Q: What is the target, and where is its site?

A: It is a protein containing a peptidase M15A C-terminal domain, and the sequence may cover just that domain. The site spans short strands, helices and neighbouring loops.

Q: Here is the target: MPHKISQHFHRIEFACNCGCGFDTVDVDTLAILEAARTHFGRPVVVNSGCRCPEYTAKVGGAPNSQHTLGRAADIRVQGVEPDEVYDWLAANFPATSLGRYQTFTHVDTRTHGPARW

And the starting design, a 92-residue minibinder: QFAKRFREAVSKQLDDEEEYSPEEIEAFFETFITKLVDAAHNGFAVKNLLKKYGLTDLSDEQYKRFIKALKSLKEEPVDVDEADRLFDEVEQ

Co-folded model of the target and the binder:
Amino acid sequence: MPHKISQHFHRIEFACNCGCGFDTVDVDTLAILEAARTHFGRPVVVNSGCRCPEYTAKVGGAPNSQHTLGRAADIRVQGVEPDEVYDWLAANFPATSLGRYQTFTHVDTRTHGPARW
Amino acid sequence: QFAKRFREAVSKQLDDEEEYSPEEIEAFFETFITKLVDAAHNGFAVKNLLKKYGLTDLSDEQYKRFIKALKSLKEEPVDVDEADRLFDEVEQ
Repeated sequence: MPHKISQHFHRIEFACNCGCGFDTVDVDTLAILEAARTHFGRPVVVNSGCRCPEYTAKVGGAPNSQHTLGRAADIRVQGVEPDEVYDWLAANFPATSLGRYQTFTHVDTRTHGPARW
Repeated sequence: QFAKRFREAVSKQLDDEEEYSPEEIEAFFETFITKLVDAAHNGFAVKNLLKKYGLTDLSDEQYKRFIKALKSLKEEPVDVDEADRLFDEVEQ
């Protein structure tokens, strides 16, 4: 069987983009993505999920990035503007950390938050 | 030809027992292209990703064309139709 890890998501969607195999996305993060998928009724594209330390350093990310803990995902919802995804998540998940970007929304479940940008 | 092989390889990651809408399949495909484009733009060799997909039979020349195609694609959002066109040139 394919490695489905929730109703709408497969484990490989969260794998580090460098191909190292790091794919252990946090269950709380996954649950938030499932909530967004259900609310908007549209497929979610995971631009970036888990990032290993080497890949994180290469892309200029902070060493303590939540992506290195498997707690973060950068997502787009097809047919939905990133600002709308951000605003809905901010309103419905007040403890969740969110990043506002032109073409995607960053979501993470850091234990010392929420951080908003 | 390579575009078809790539789509077939990615489709093997879907659950055979479930029905997927065309929209869901395209989003899944877009996710994988996005990962490849990101890796190529950041200077990572994409061979590890291709190996995971079972796409290890490209010649050195075909691999170079694939990398060039990935680097020519925009990162945001990835144009899936353009990716299909460029990928078909990999094996020519």

How do they meet?

A: Mostly through the binder's second helix, which runs past target I12, E13, N17, P43, V45 and N47. All structures and outcomes here are computed, not measured. Each mutant is compared with the reference, the best design so far.

Q: Is E76→H predicted to be the better binder?

A: No, it is predicted comparable. In a binder loop, E76 only grazes target T103, while histidine packs against and hydrogen-bonds to target N47. The new contact brings no evident gain, so the start remains the reference.

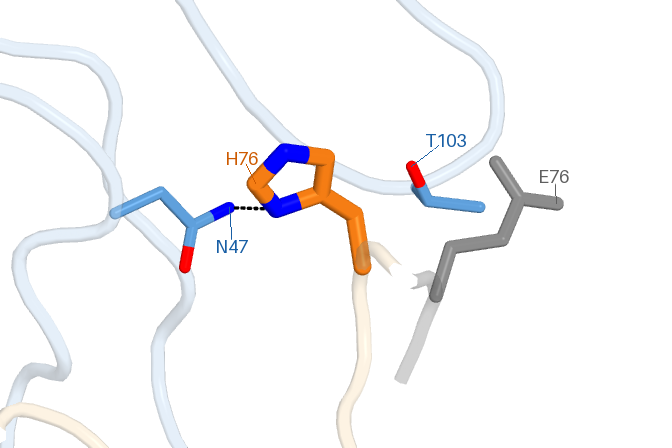
E76→H near target N47 and T103, with the old side chain gray, the new one orange and target residues blue. Each close-up shows one of several predicted models, with close polar atoms joined by dashes; only those that persist from model to model count as bonds in the text.

Q: How does T31→S compare with the reference?

A: It probably underperforms. In the second helix, T31 packs against target E13, whereas serine only brushes target E13, V45 and V46. Threonine's methyl group may supply the fit. Binder E18 also loses its packing against target K4.

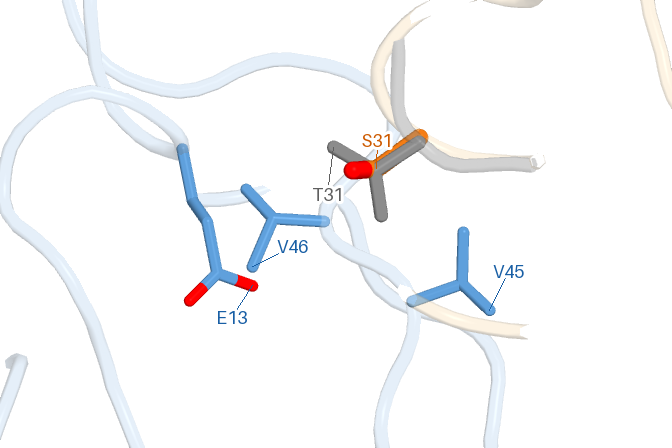
T31→S with target E13, V45 and V46.

Q: In what direction, if any, would A39→G move binding?

A: Downward, in the prediction. A39 lightly touches target N17 and Y55, and glycine keeps only the former. Contacts elsewhere are both gained and lost. Glycine's flexibility may loosen the second helix.

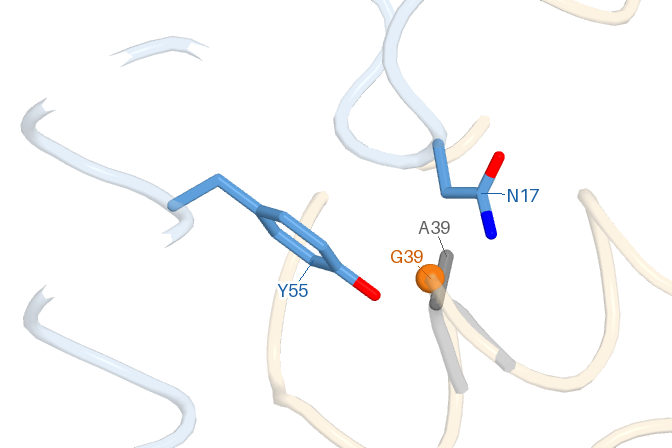
A39→G with target N17 and Y55.

Q: What verdict would you give E23→T?

A: Unfavourable; predicted binding goes down. Early in the second helix, E23 forms a salt bridge with target R42 and packs on target P43. Short, neutral threonine keeps only the packing, and binder T31 loses its hold on target E13. The missing charge pair may contribute.

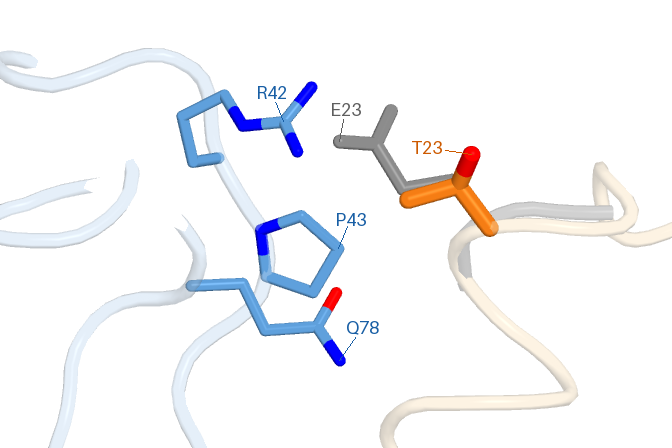
E23→T with target R42, P43 and Q78.

Q: Is F28→H + G43→Q a help, a hindrance or neither?

A: A large predicted hindrance, with no reliable bound arrangement. F28 lies against target H10 and E13, while loop residue G43 skims target K58. A more polar ring or the loss of a flexible glycine could be responsible; the pair cannot separate them.

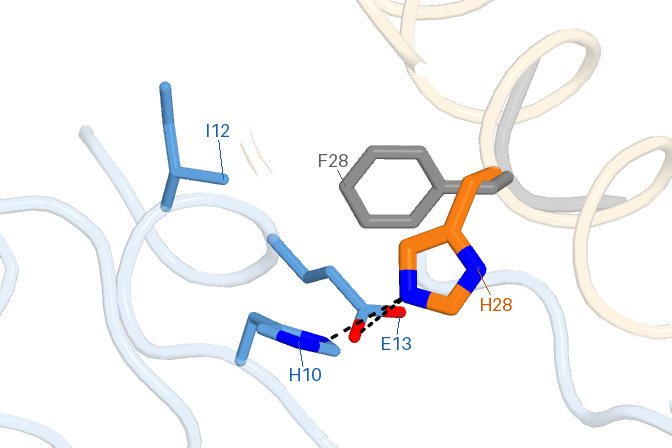
F28→H with target H10, I12 and E13.

Q: Is A40→V + N42→Y predicted to bind better?

A: Yes, predicted better, and it becomes the reference. Both sit late in the second helix. Position 40 has no steady target contact with either residue, and tyrosine, like N42, packs on target V59. The ring may cover that hydrophobic side chain better, or valine may firm up the binder, but neither is tested alone.

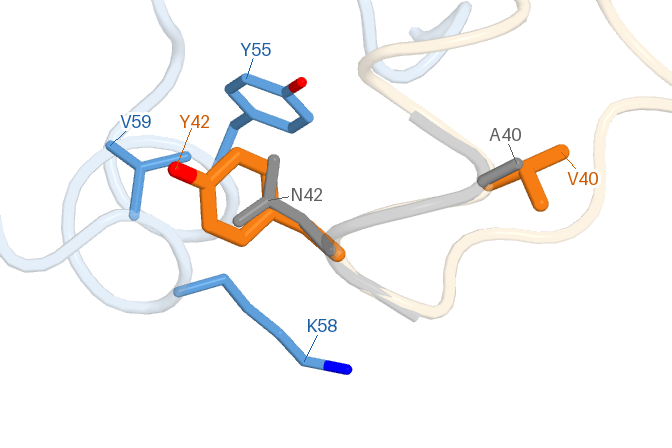
A40→V + N42→Y with target Y55, K58 and V59.

Q: How does A27→D fare against this reference?

A: It probably underperforms by a wide margin. A27, in the second helix, rests against target P43, and with aspartate the model cannot place the binder confidently. This close approach may leave no room for a larger side chain, particularly a charged one.

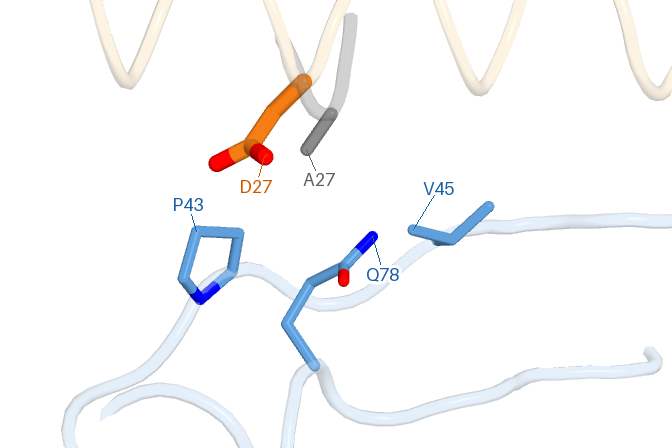
A27→D with target P43, V45 and Q78.

Q: Which way, if any, would F32→Q move binding?

A: Downward, as modelled. Midway along the second helix, F32 packs on target I12. Glutamine barely reaches target I12 and E13, although binder F28 picks up contact with that isoleucine. A polar amide is probably a poor partner for it.

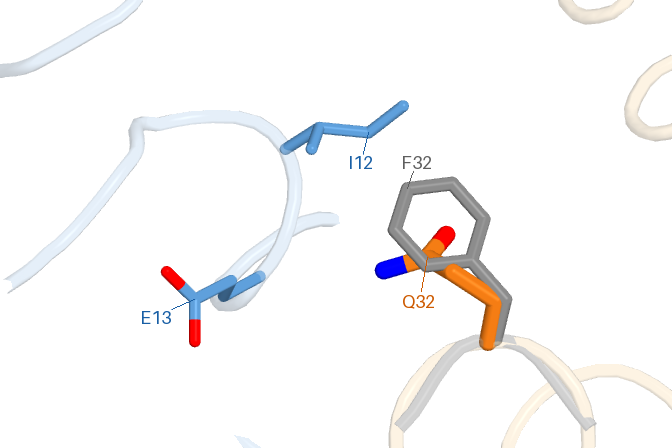
F32→Q with target I12 and E13.

Q: What is the verdict on F32→W?

A: Unfavourable; computed binding drops. Tryptophan packs on target I12 just as phenylalanine does, so the contacts do not explain it. The larger ring may fit less comfortably.

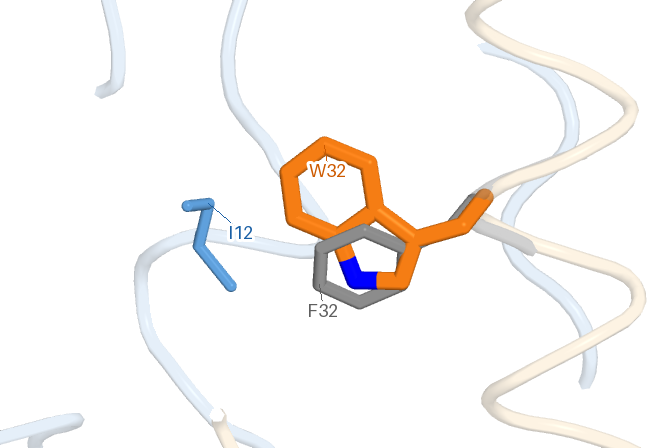
F32→W with target I12.

Q: Does I25→Q help, hinder or do neither?

A: It is predicted to hinder. Neither residue makes steady contact with the target. Isoleucine may support the second helix from within the binder, an indirect role that polar glutamine would fill poorly.

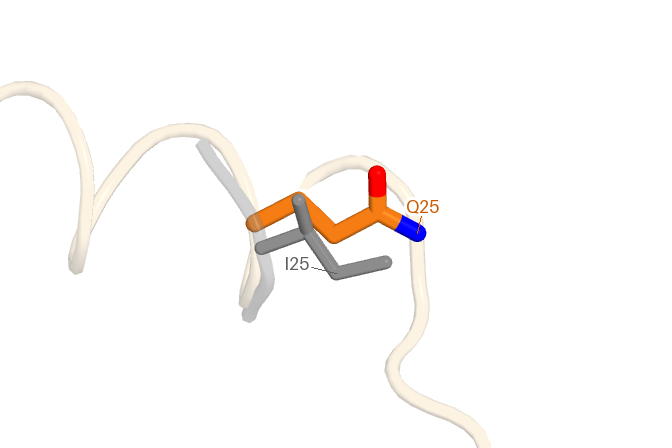
I25→Q, with no target residue close enough to draw.

Q: Is E30→Y predicted to be the better binder?

A: No, predicted far worse. In the reference's second helix, E30 packs on target V45 and hydrogen-bonds to target Q78. Tyrosine keeps the packing without the bond, and binder P77 loses contact with target R76. Despite gains elsewhere, this spot seems to suit a carboxylate better.

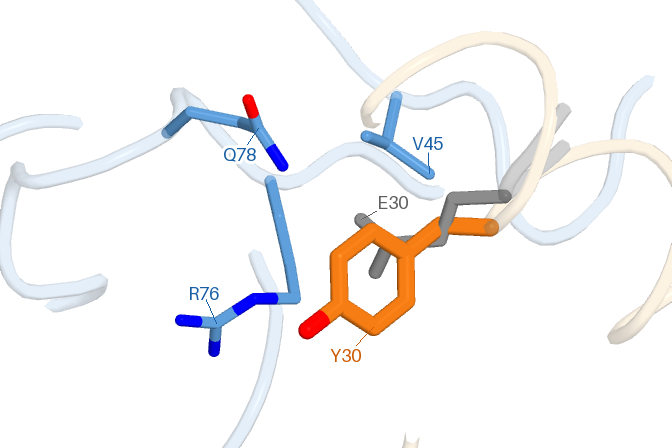
E30→Y with target V45, R76 and Q78.

Q: How does Q13→F + T31→R measure up?

A: It probably underperforms badly, and no dependable complex emerges. Q13, in the first helix, packs on target I12, and T31 on target E13. Arginine may be too long for its spot, but the phenylalanine could also be to blame.

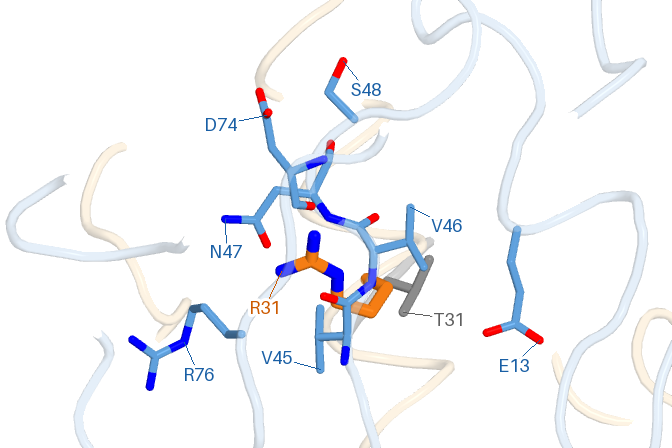
T31→R, laid onto the earlier design's pose, with target E13, V45, V46, N47 and R76.

Q: Where would A39→G move binding on the current reference?

A: Downward again, by prediction. The faint contact with target Y55 disappears and that with target N17 remains. Getting this result in both backgrounds is consistent with alanine supporting the helix.

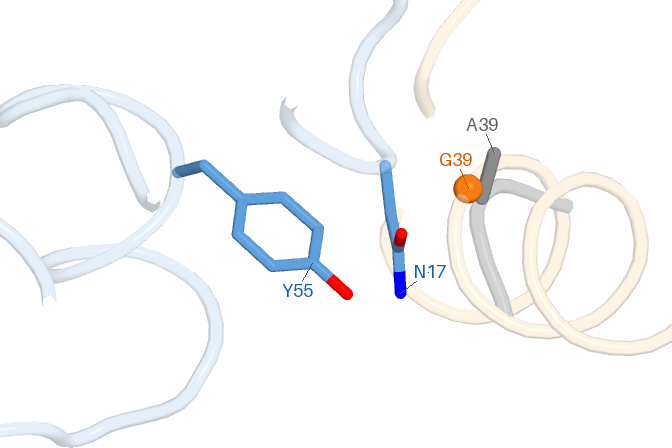
A39→G beside target N17 and Y55.

Q: What verdict does E24→R + E30→M get?

A: Unfavourable; predicted binding falls. E24 forms a salt bridge with target R37, whereas arginine pairs with target E13 and bonds to the backbone of target H8. Methionine keeps E30's packing on target V45 but loses the bond to target Q78. The new contacts apparently fail to compensate, though either mutation could carry the cost.

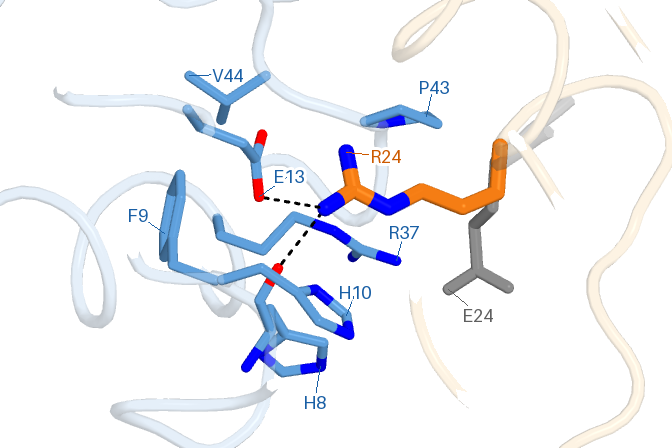
E24→R with target H8, H10, E13 and R37.

Q: Is T31→S a help, a hindrance or neither in this background?

A: A large hindrance, the model says. Serine hydrogen-bonds to the backbone of target V46 but gives up the packing on target E13. Binder F28 also replaces F32 against target I12. A hydroxyl without the methyl again looks insufficient.

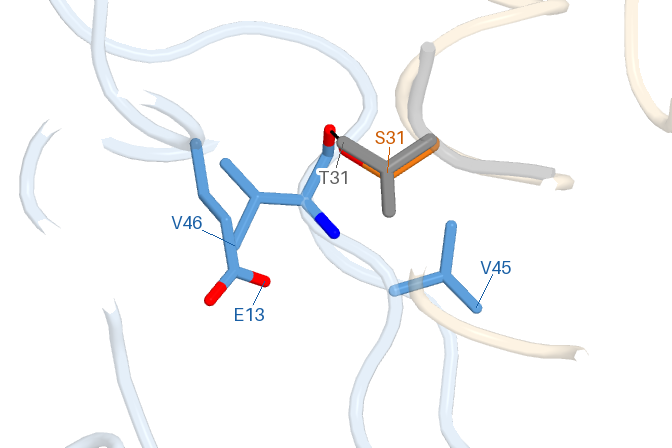
T31→S beside target E13, V45 and V46.

Q: Is A27→L predicted to bind better?

A: No, predicted far worse. Alanine's contact with target P43 gives way to an uncertain placement of the whole binder. Since hydrophobic leucine fares like charged aspartate, size is the likely problem.

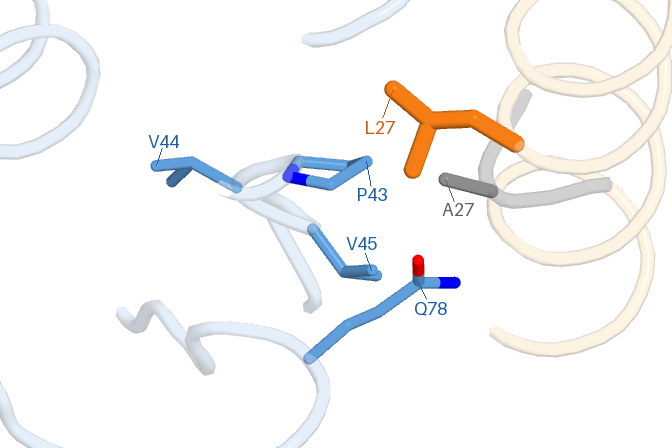
A27→L with target P43, V44, V45 and Q78.

Q: How does T34→K compare with the reference?

A: It probably outperforms it, and becomes the new reference. Both residues pack on target N47 from the second helix. Binder T31 gains a hydrogen bond to target V46's backbone and binder E76 gains one to target N47, while binder P77 loses target R76. Lysine forms no salt bridge with the target, so the benefit may come from better seating of the helix.

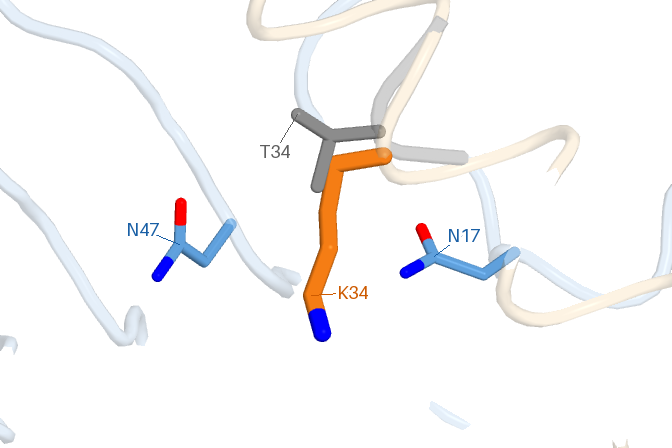
T34→K with target N17 and N47.

Q: In what direction, if any, would K64→R move binding?

A: None; predicted binding stays put. This swap in the fourth helix preserves the charge, and neither residue steadily touches the target. The reference keeps K64.

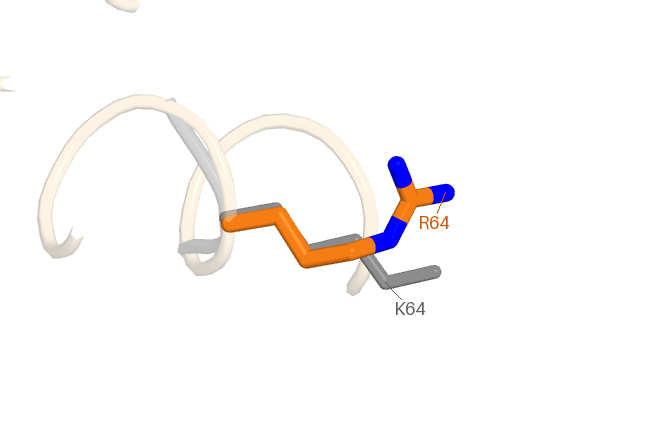
K64→R, with no target residue near enough to draw.

Q: What verdict would you give F32→M?

A: Favourable; predicted binding goes up, and the mutation is kept. F32 here packs on target I12 and E13, and methionine on I12 alone. Binder F28 gains packing on target I12, T31 on target V46, and E18 on target K4, while binder P77 loses target T103. Less polar than glutamine and slimmer than either ring, methionine may cover the isoleucine while letting its neighbours settle.

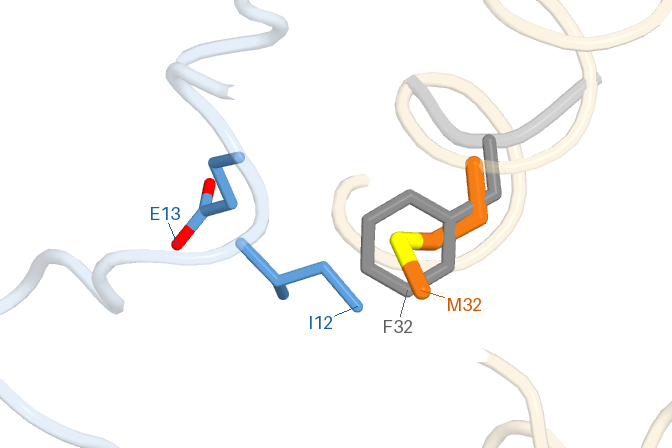
F32→M with target I12 and E13.

Q: Which design is best overall?

A: The one carrying F32→M + T34→K + A40→V + N42→Y. It is predicted to bind far better than the start, with a confidently modelled interface.

Its sequence is: QFAKRFREAVSKQLDDEEEYSPEEIEAFFETMIKKLVDAVHYGFAVKNLLKKYGLTDLSDEQYKRFIKALKSLKEEPVDVDEADRLFDEVEQ

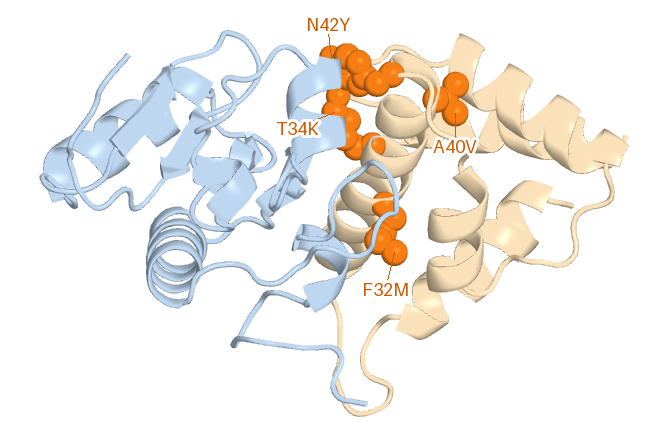
The final complex, with the target pale blue, the binder pale orange and side chains that differ from the start as orange spheres.

Q: What does this target want from a binder?

A: The predictions favour a closely seated helix with hydrophobic cover for target I12, supplied by binder F28 and flexible M32. They favour small A27, threonine at 31 against target E13 and V46, and lysine at 34 against target N47. Binder Y42 lies on target Y55, K58 and V59, though its benefit is seen only together with V40.

Polar contacts complete the modelled interface. Binder E24 and E30 pair with target R37 and R76, binder K35 bonds to target N17 and the backbone of E13 and A15, and binder D38 bonds to target N17 and Y55. The K35 and D38 contacts are untested by mutation.

The predictions also favour keeping binder E23 and I25, and avoiding larger residues at 27, tyrosine at 30, serine at 31, glutamine or tryptophan at 32, and glycine at 39. Side-chain fit appears to matter more than simply adding a hydrogen bond.